Designing a nanobody against a Microbacterium protein

This site poses a problem of mixed chemistry. Its helices and adjoining loop set charged side chains close to hydrophobic ones, so a binder has to cover nonpolar surface without leaving polar groups buried and unpaired. The target is a protein-tyrosine-phosphatase-like N-terminal domain-containing protein from Microbacterium, possibly just one domain of it, and the binder is a nanobody. All structures and binding effects described here are computed, not measured.

Target sequence: MNAHRGQDGLLSPDLVLHRAAERLAHQFTGTVNEETVERVVFESYTALARTAAVTTHLPTVAEKFARDRLTAAS

Starting nanobody: QVQLVESVGGLVQPGDSLRLSCAASGPTAFNRPMAWFRQVPGKEREFVSHIGRFGSTKYADSVEGRFTISRDSAKRTVYLQMNTLAPEDTAAYYCAATKRFGSDRVEPEDYDSWGQGTLVTVSS

Backbone model:
């Protein structure tokens, strides 16, 4: 199966955020289920994107924000 | 549980276009990855197209270049624009959603919410 890139020729956040969620799911194995980790990562990105003036490093910031939230909940 | 309702399909002629829509209702988080599948009686459901939460798309080889998936988060709706329809596109079309946000979700078993299906018939 082939995937198309995002609208403007850049990779969409879907791939980058999925990989971040995989890293965090590995980190929280046995503590937070993978589905919850994925949801928190994608929700963190969505919340940050609403107010961000520049999105270049936004997935990285979202991963950090998600990690902090998952740590506080565990 | 997301409830999914497909638009009415139809009977069209070869070469025609048809646009299907899939409206989501029910509890939160519509922004899940969504897909279209199709099924000819007697065969297993076949993957047609997938769209990620932020717009990444994938297509089966048999429809790439002819079909386009898109979504409108404000209307909580996913669309399948089907161009250059041929008799082999005749099938029941189903929209589906998954709780998993990852990419390549091309197997029916990856999806936990399904519409009831809508028939598209392309005359031969």
């Amino acid at each position: 199966m082939n995937a198309h890139r995002g609208q403007d020729g850049l990779l969409s956040p879907d791939l980058v955020l999925h990989r971040a969620a995989e890293r965090l799911a590995h980190q929280f194995t046995g503590t937070v289920n993978e589905e919850t980790v994925e949801r928190v990562v994608f929700e963190s990105y969505t919340a940050l994107a609403r107010t961000a003036a520049v999105t270049t490093h936004l997935p990285t910031v979202a991963e950090k924000f998600a990690r902090d939230r998952l740590t506080a909940a565990s | 549980q997301v409830q999914l309702v497909e638009s009415v399909g139809g009977l069209v002629q070869p070469g025609d276009s048809l646009r299907l829509s899939c409206a989501a209702s029910g509890p939160t988080a519509f922004n899940r990855p969504m897909a279209w599948f199709r099924q000819v009686p007697g065969k297993e459901r076949e993957f047609v197209s997938h769209i990620g939460r932020f717009g990444s798309t994938k297509y089966a080889d048999s429809v790439e270049g002819r079909f386009t998936i898109s979504r409108d988060s404000a209307k909580r709706t996913v669309y399948l624009q089907m161009n250059t329809l041929a008799p082999e596109d005749t099938a029941a079309y189903y929209c589906a959603a998954t709780k998993r946000f990852g990419s390549d979700r091309v197997e029916p078993e990856d999806y936990d919410s399904w519409g009831q299906g809508t028939l598209v018939t392309v005359s031969s």

Residues are numbered sequentially along each chain, not by an antibody scheme. In the starting model, the binder's CDR2 loop meets the target around Asp14 and Phe42, while CDR3 lies against Glu34, Glu35 and Glu38. Each round mutates the working design, the best so far, and mutations carry forward only where stated.

Round 1 changes the binder's Gly52 to Ser and Lys99 to His. Gly52, in CDR2, grazes the target's Asp14, and Lys99, in CDR3, rests against its Glu35. Compared with the working design, the variant shows a large loss of predicted affinity. It has no reliable modelled pose. Serine may crowd the loop, or histidine may be a poor substitute for a positive charge beside glutamate, but the two effects cannot be separated.

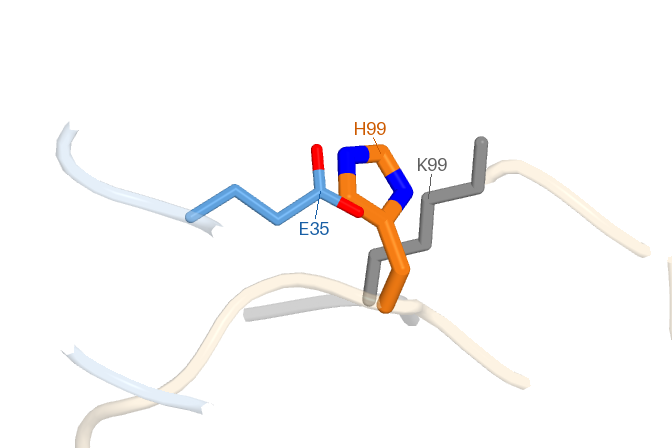
Lys99 to His near the target's Glu35, laid onto the earlier pose, with the old side chain gray, the new one orange and target residues blue. These views use one predicted model apiece and draw its polar contacts as dashes; the text follows the consensus of the predictions, so the two can differ.

Round 2 changes Phe54 to Asn in CDR2. The phenylalanine lies against the target's Pro13, Asp14, Leu17, Phe42 and Tyr45, and makes a backbone hydrogen bond to Asp14. The variant is predicted to lose much of its affinity, and its placement is uncertain. A small polar amide probably cannot replace a ring in this largely hydrophobic patch.

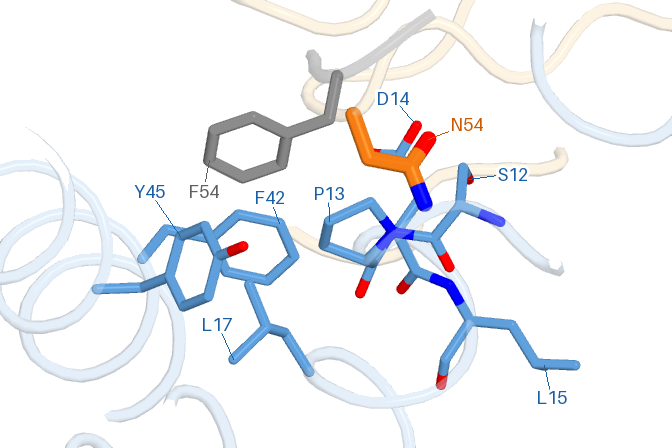
Phe54 to Asn, laid onto the earlier pose, with the target's Pro13, Asp14, Leu17, Phe42 and Tyr45.

Round 3 combines Phe54 to Met, at that same patch, with Lys99 to His, beside the target's Glu35. Together they make predicted binding far weaker, and no dependable pose emerges. Methionine is hydrophobic but lacks a flat, rigid face, which may matter here, although His99 could also be responsible.

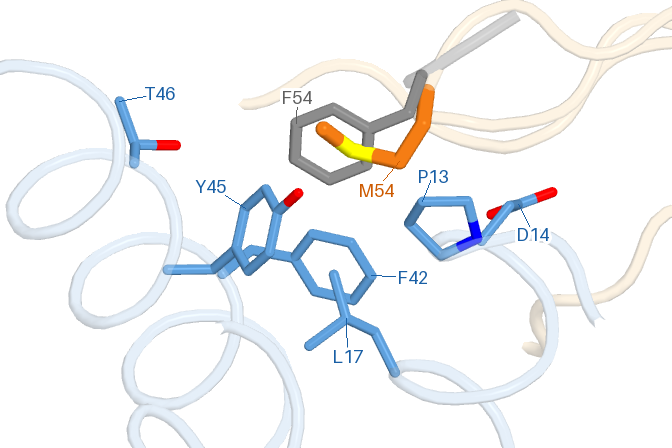
Phe54 to Met among the target's Pro13, Asp14, Leu17, Phe42 and Tyr45.

Round 4 changes Ser103 to Thr in CDR3, where the serine just brushes the target's His18. Against the working design, predicted affinity is essentially unchanged. The threonine lightly touches the target's Asp14 and Leu15, while the binder's Phe101 loses contact with Arg39. The added methyl group seems to fit without contributing much, and the mutation is not kept.

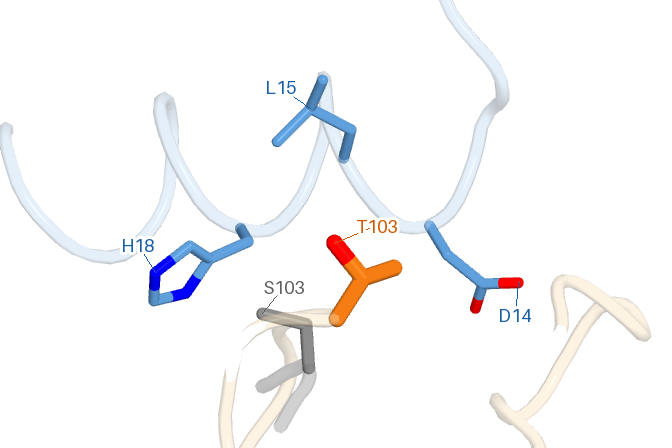
Ser103 to Thr beside the target's Asp14, Leu15 and His18.

Round 5 pairs Gly52 to Ser with Gly102 to Asn in CDR3. These glycines sit at the edge of contact with the target's Asp14 and His18, respectively. The variant loses a great deal of predicted affinity and cannot be placed with confidence. Glycine permits close approaches and unusual backbone angles, so either position may matter despite touching so little.

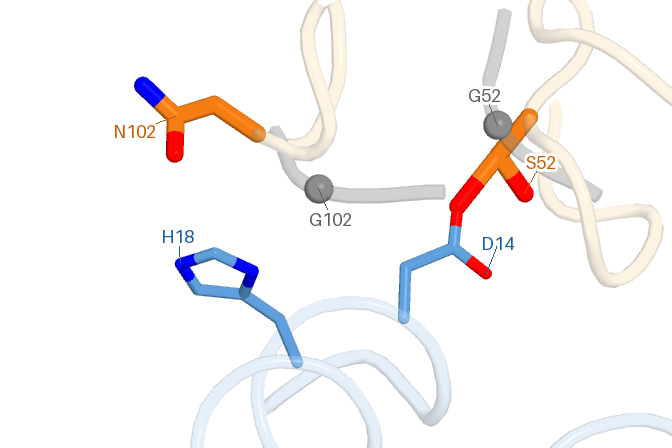
Gly52 to Ser and Gly102 to Asn, with the target's Asp14 and His18.

Round 6 changes Ser56 to Gly and Lys99 to Leu. Ser56, in CDR2, sits against the target's Asp14 and hydrogen bonds to it through backbone and side chain, while Lys99 meets Glu35. The pair makes modelled binding much weaker, leaving no trustworthy pose. Each mutation removes a polar partner from beside a carboxylate, so either could contribute.

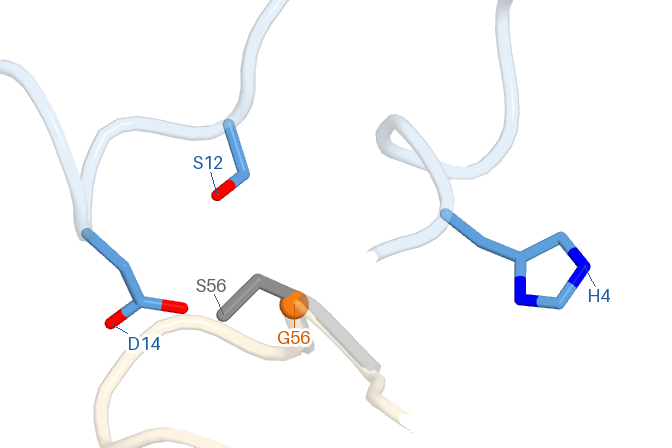
Ser56 to Gly, laid onto the earlier pose, near the target's Ser12 and Asp14.

Round 7 changes Arg53 to Tyr in CDR2. The arginine lies against the target's Phe42, hydrogen bonds to Thr46 and makes a backbone hydrogen bond to Asp14. Relative to the working design, the binder shows a gain in predicted affinity. Tyrosine keeps the Phe42 contact and the backbone bond but gives up Thr46. An aromatic ring may suit Phe42 better than a flexible charged chain, though the contacts alone do not explain the gain. Tyr53 joins the working design.

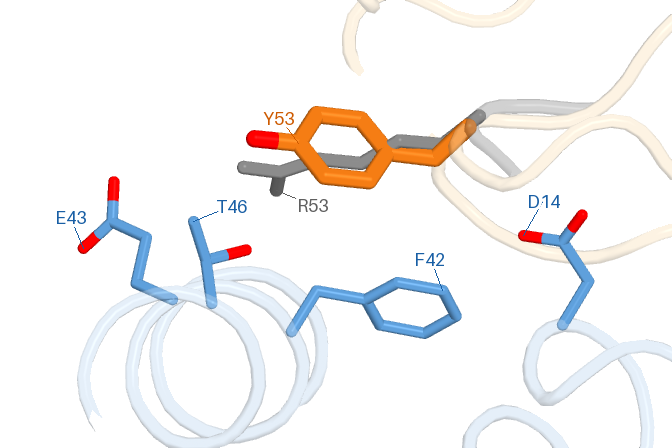
Arg53 to Tyr with the target's Asp14, Phe42, Glu43 and Thr46.

Round 8 changes Gly52 to Tyr and Arg105 to Tyr. Gly52 skims the target's Asp14, and Arg105, in CDR3, forms a salt bridge with Glu38 in the working design. The variant loses predicted affinity, and its pose is unresolved. Added bulk at position 52 and the removal of a charge pair are both plausible causes.

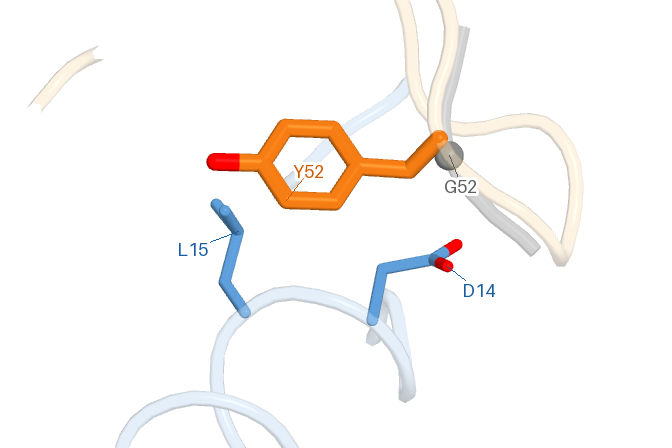
Gly52 to Tyr near the target's Asp14 and Leu15.

Round 9 combines Phe54 to Met, in the hydrophobic patch, with Phe101 to Tyr in CDR3. Phe101 contacts the target's Glu38, Arg39 and Phe42, with a backbone hydrogen bond to Glu38. These mutations make predicted binding weaker, without a credible pose. Every replacement of Phe54 so far accompanies a loss, which suggests its ring matters, but the new hydroxyl at position 101 is not tested alone.

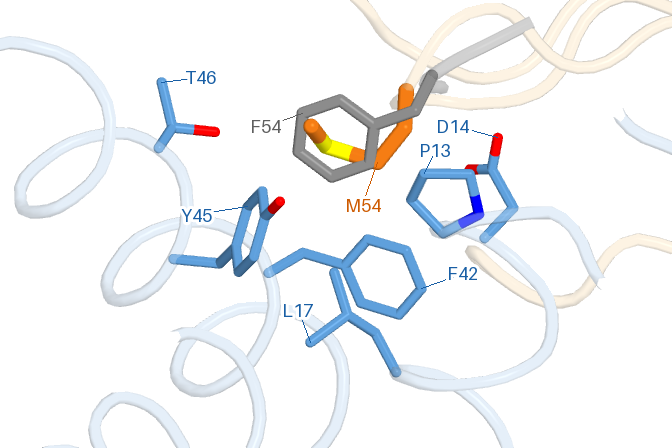
Phe54 to Met, with the target's Pro13, Leu17, Phe42, Tyr45 and Thr46.

Round 10 changes Ser56 to Ile and Gly102 to Lys. The serine hydrogen bonds to the target's Asp14, and the glycine lies just within reach of His18. Next to the working design, the variant shows a steep drop in predicted affinity. No binding arrangement is well supported. Isoleucine has no hydroxyl to offer Asp14, and lysine may crowd CDR3, so the cause stays ambiguous.

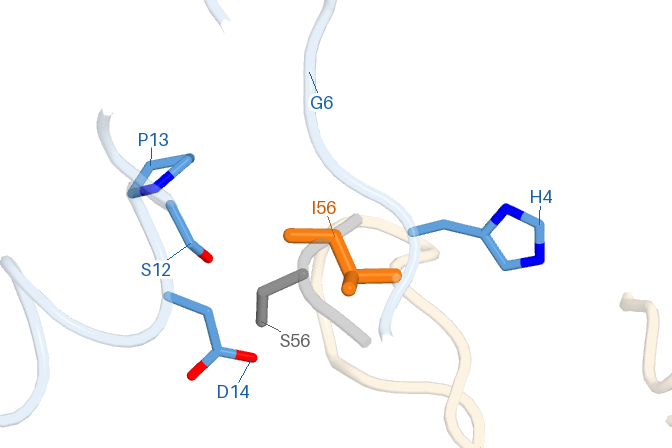
Ser56 to Ile near the target's Ser12, Pro13 and Asp14.

Round 11 changes Phe101 to Met, replacing the ring that meets the target's Glu38, Arg39 and Phe42. The variant roughly keeps its predicted affinity. Methionine retains the backbone bond to Glu38 and the contacts with Glu38 and Phe42, losing only Arg39. This position apparently accepts a long nonpolar chain in place of a ring. The working design stays as it is.

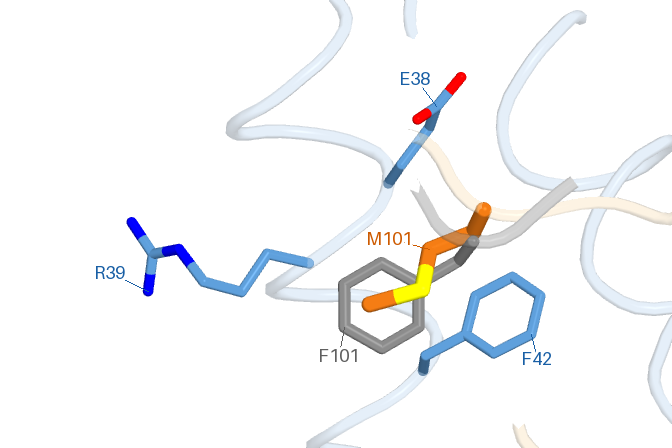
Phe101 to Met against the target's Glu38, Arg39 and Phe42.

Round 12 changes Ser56 to Gly alone, removing the side chain that hydrogen bonds to the target's Asp14. This makes predicted binding far weaker, and the model settles on no reliable pose. The hydroxyl probably helps anchor the aspartate, and glycine may also loosen the loop. This mutation could account for the loss in round 6 without any effect from Leu99.

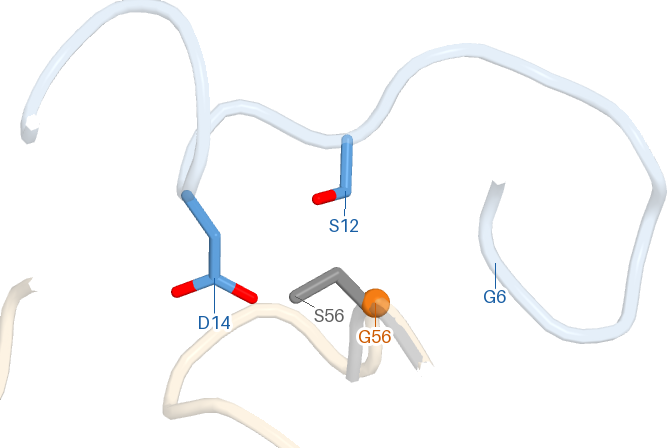
Ser56 to Gly, laid onto the earlier pose, with the target's Gly6, Ser12 and Asp14.

Round 13 changes Arg100 to His in CDR3. The arginine forms salt bridges with the target's Glu34 and Glu38 and rests against Glu35. In comparison with the working design, predicted affinity falls. Histidine retains only a faint contact with Glu38. Shorter and mostly uncharged at neutral pH, it probably cannot span or complement this acidic cluster.

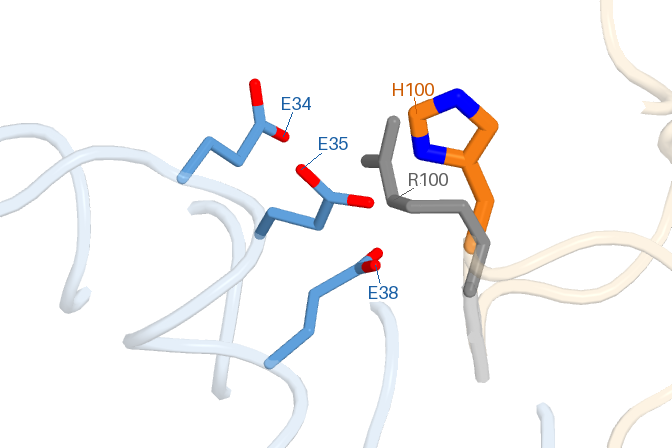
Arg100 to His facing the target's Glu34, Glu35 and Glu38.

Round 14 changes Ser56 to Arg and Gly102 to Gln, at the hydrogen bonds to the target's Asp14 and the slight contact with His18. The variant loses predicted affinity. Gln102 now lies against His18 and hydrogen bonds to it, but Arg56 contacts the target's Gly9 instead of Asp14. The pose shifts, and the binder's Tyr53, Phe54 and Gly55 lose their backbone bonds to Asp14. Either mutation may drive the shift, and the new bond seems poor compensation for that network.

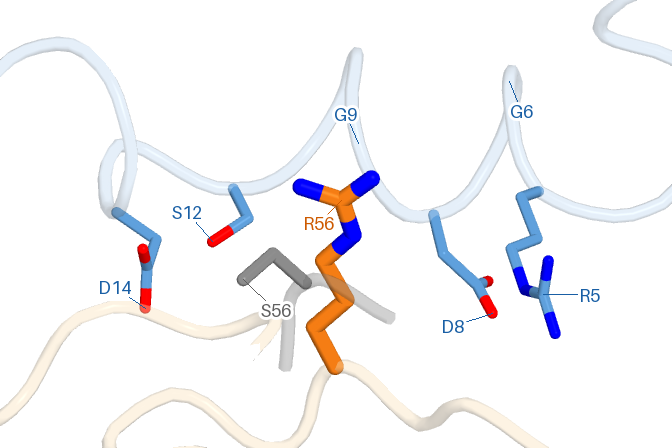
Ser56 to Arg with the target's Asp8, Gly9, Ser12 and Asp14.

Round 15 changes Phe101 to Val and Ser103 to Asp. Phe101 covers the target's Glu38, Arg39 and Phe42, while Ser103 makes a backbone hydrogen bond to His18 in the working design. The pair makes predicted binding much weaker, and the pose is in doubt. Valine may lack the reach that phenylalanine and methionine share, or aspartate may be repelled by the target's nearby acids.

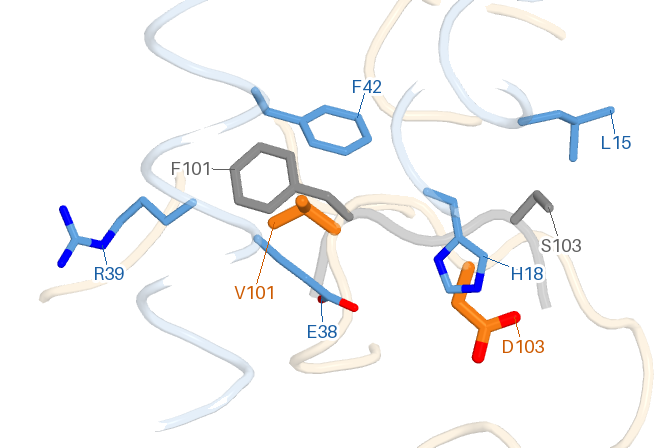
Phe101 to Val and Ser103 to Asp, with the target's Leu15, His18, Glu38, Arg39 and Phe42.

Round 16 combines Gly55 to Tyr in CDR2 with Phe101 to Met. Gly55 makes a backbone hydrogen bond to the target's Asp14, and Phe101 meets Glu38, Arg39 and Phe42. Set against the working design, the binder shows a gain in predicted affinity. Tyr55 preserves the Asp14 bond, leans against the target's Gln7 and forms a backbone-to-backbone hydrogen bond with it. Met101 behaves as in round 11, where it was neutral alone, so the gain probably comes from Tyr55 engaging the target's loop. Both mutations are kept.

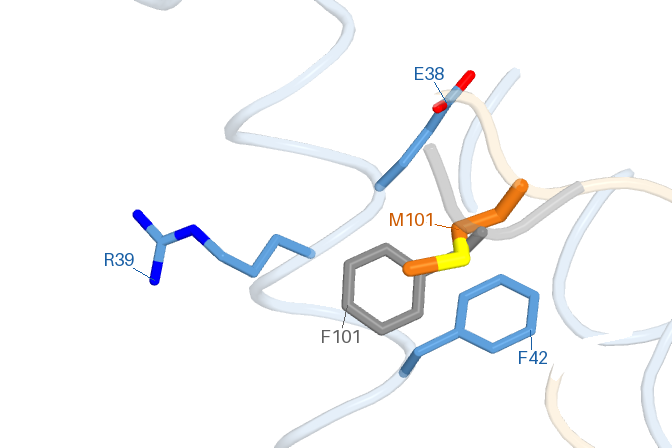
Phe101 to Met beside the target's Glu38, Arg39 and Phe42.

Round 17 changes Ser103 to Thr and Val106 to Thr, both in CDR3. Ser103 lightly touches the target's Leu15 and His18, and Val106 has no persistent target contact. The variant gains predicted affinity. Thr103 sits against Asp14 and Leu15 and hydrogen bonds to His18 through backbone and side chain, while Thr106 makes no lasting contact. Thr103 was neutral in round 4, so it may fit better in this altered binder, or Thr106 may help indirectly by shaping the loop. Both enter the working design.

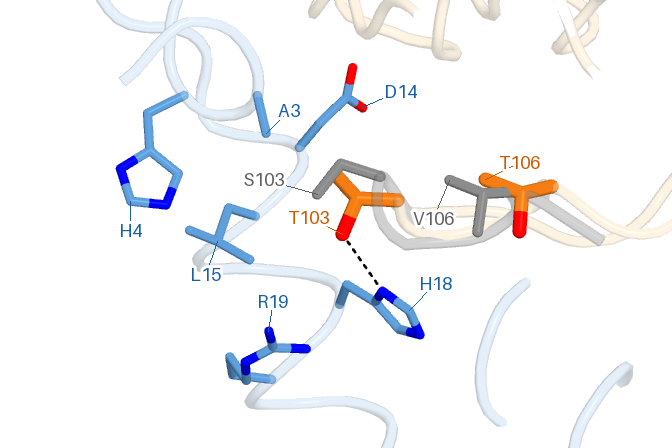
Ser103 to Thr and Val106 to Thr, with the target's Asp14, Leu15, His18 and Arg19.

That design is the best overall, carrying Arg53 to Tyr, Gly55 to Tyr, Phe101 to Met, Ser103 to Thr and Val106 to Thr. It is predicted to bind far better than the starting nanobody, with moderate confidence in the modelled interface.

Final nanobody: QVQLVESVGGLVQPGDSLRLSCAASGPTAFNRPMAWFRQVPGKEREFVSHIGYFYSTKYADSVEGRFTISRDSAKRTVYLQMNTLAPEDTAAYYCAATKRMGTDRTEPEDYDSWGQGTLVTVSS

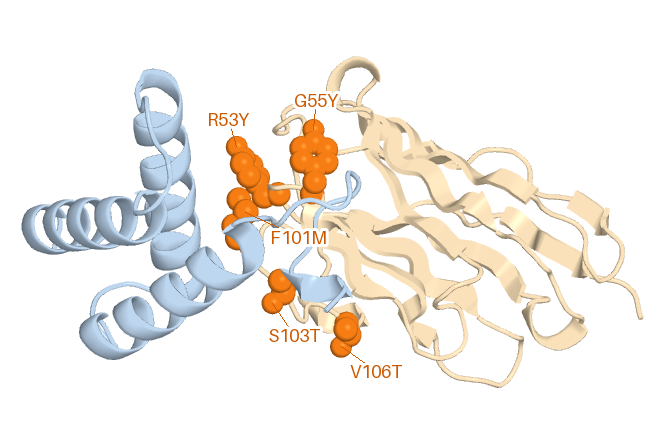
The final complex, with the target pale blue, the binder pale orange and the side chains that differ from the start as orange spheres.

The predictions favor a CDR2 that holds the target's Asp14 through backbone hydrogen bonds and the small hydroxyl side chain of Ser56, with Phe54 covering Pro13, Leu17, Phe42 and Tyr45. They favor tyrosine at position 53 against Phe42, and at position 55 against Gln7, in a target loop that the binder's Ile51, Thr57 and framework Arg71 also contact in the final model.

In CDR3, they favor a long positive side chain at position 100 for the target's Glu34 and Glu38, phenylalanine or methionine at 101, and threonine at 103 alongside Thr106. The final model also pairs the binder's Asp104 with Arg19, Arg105 with Glu38 and His18, and Lys99 with Glu35. The clearest things to avoid are removing the Ser56 hydroxyl, putting a small polar residue at 54 and trading Arg100 for histidine. Replacing Gly52, Lys99, Gly102 or Arg105 also accompanies predicted losses, but only in combination with other mutations, so the case for keeping those is less certain.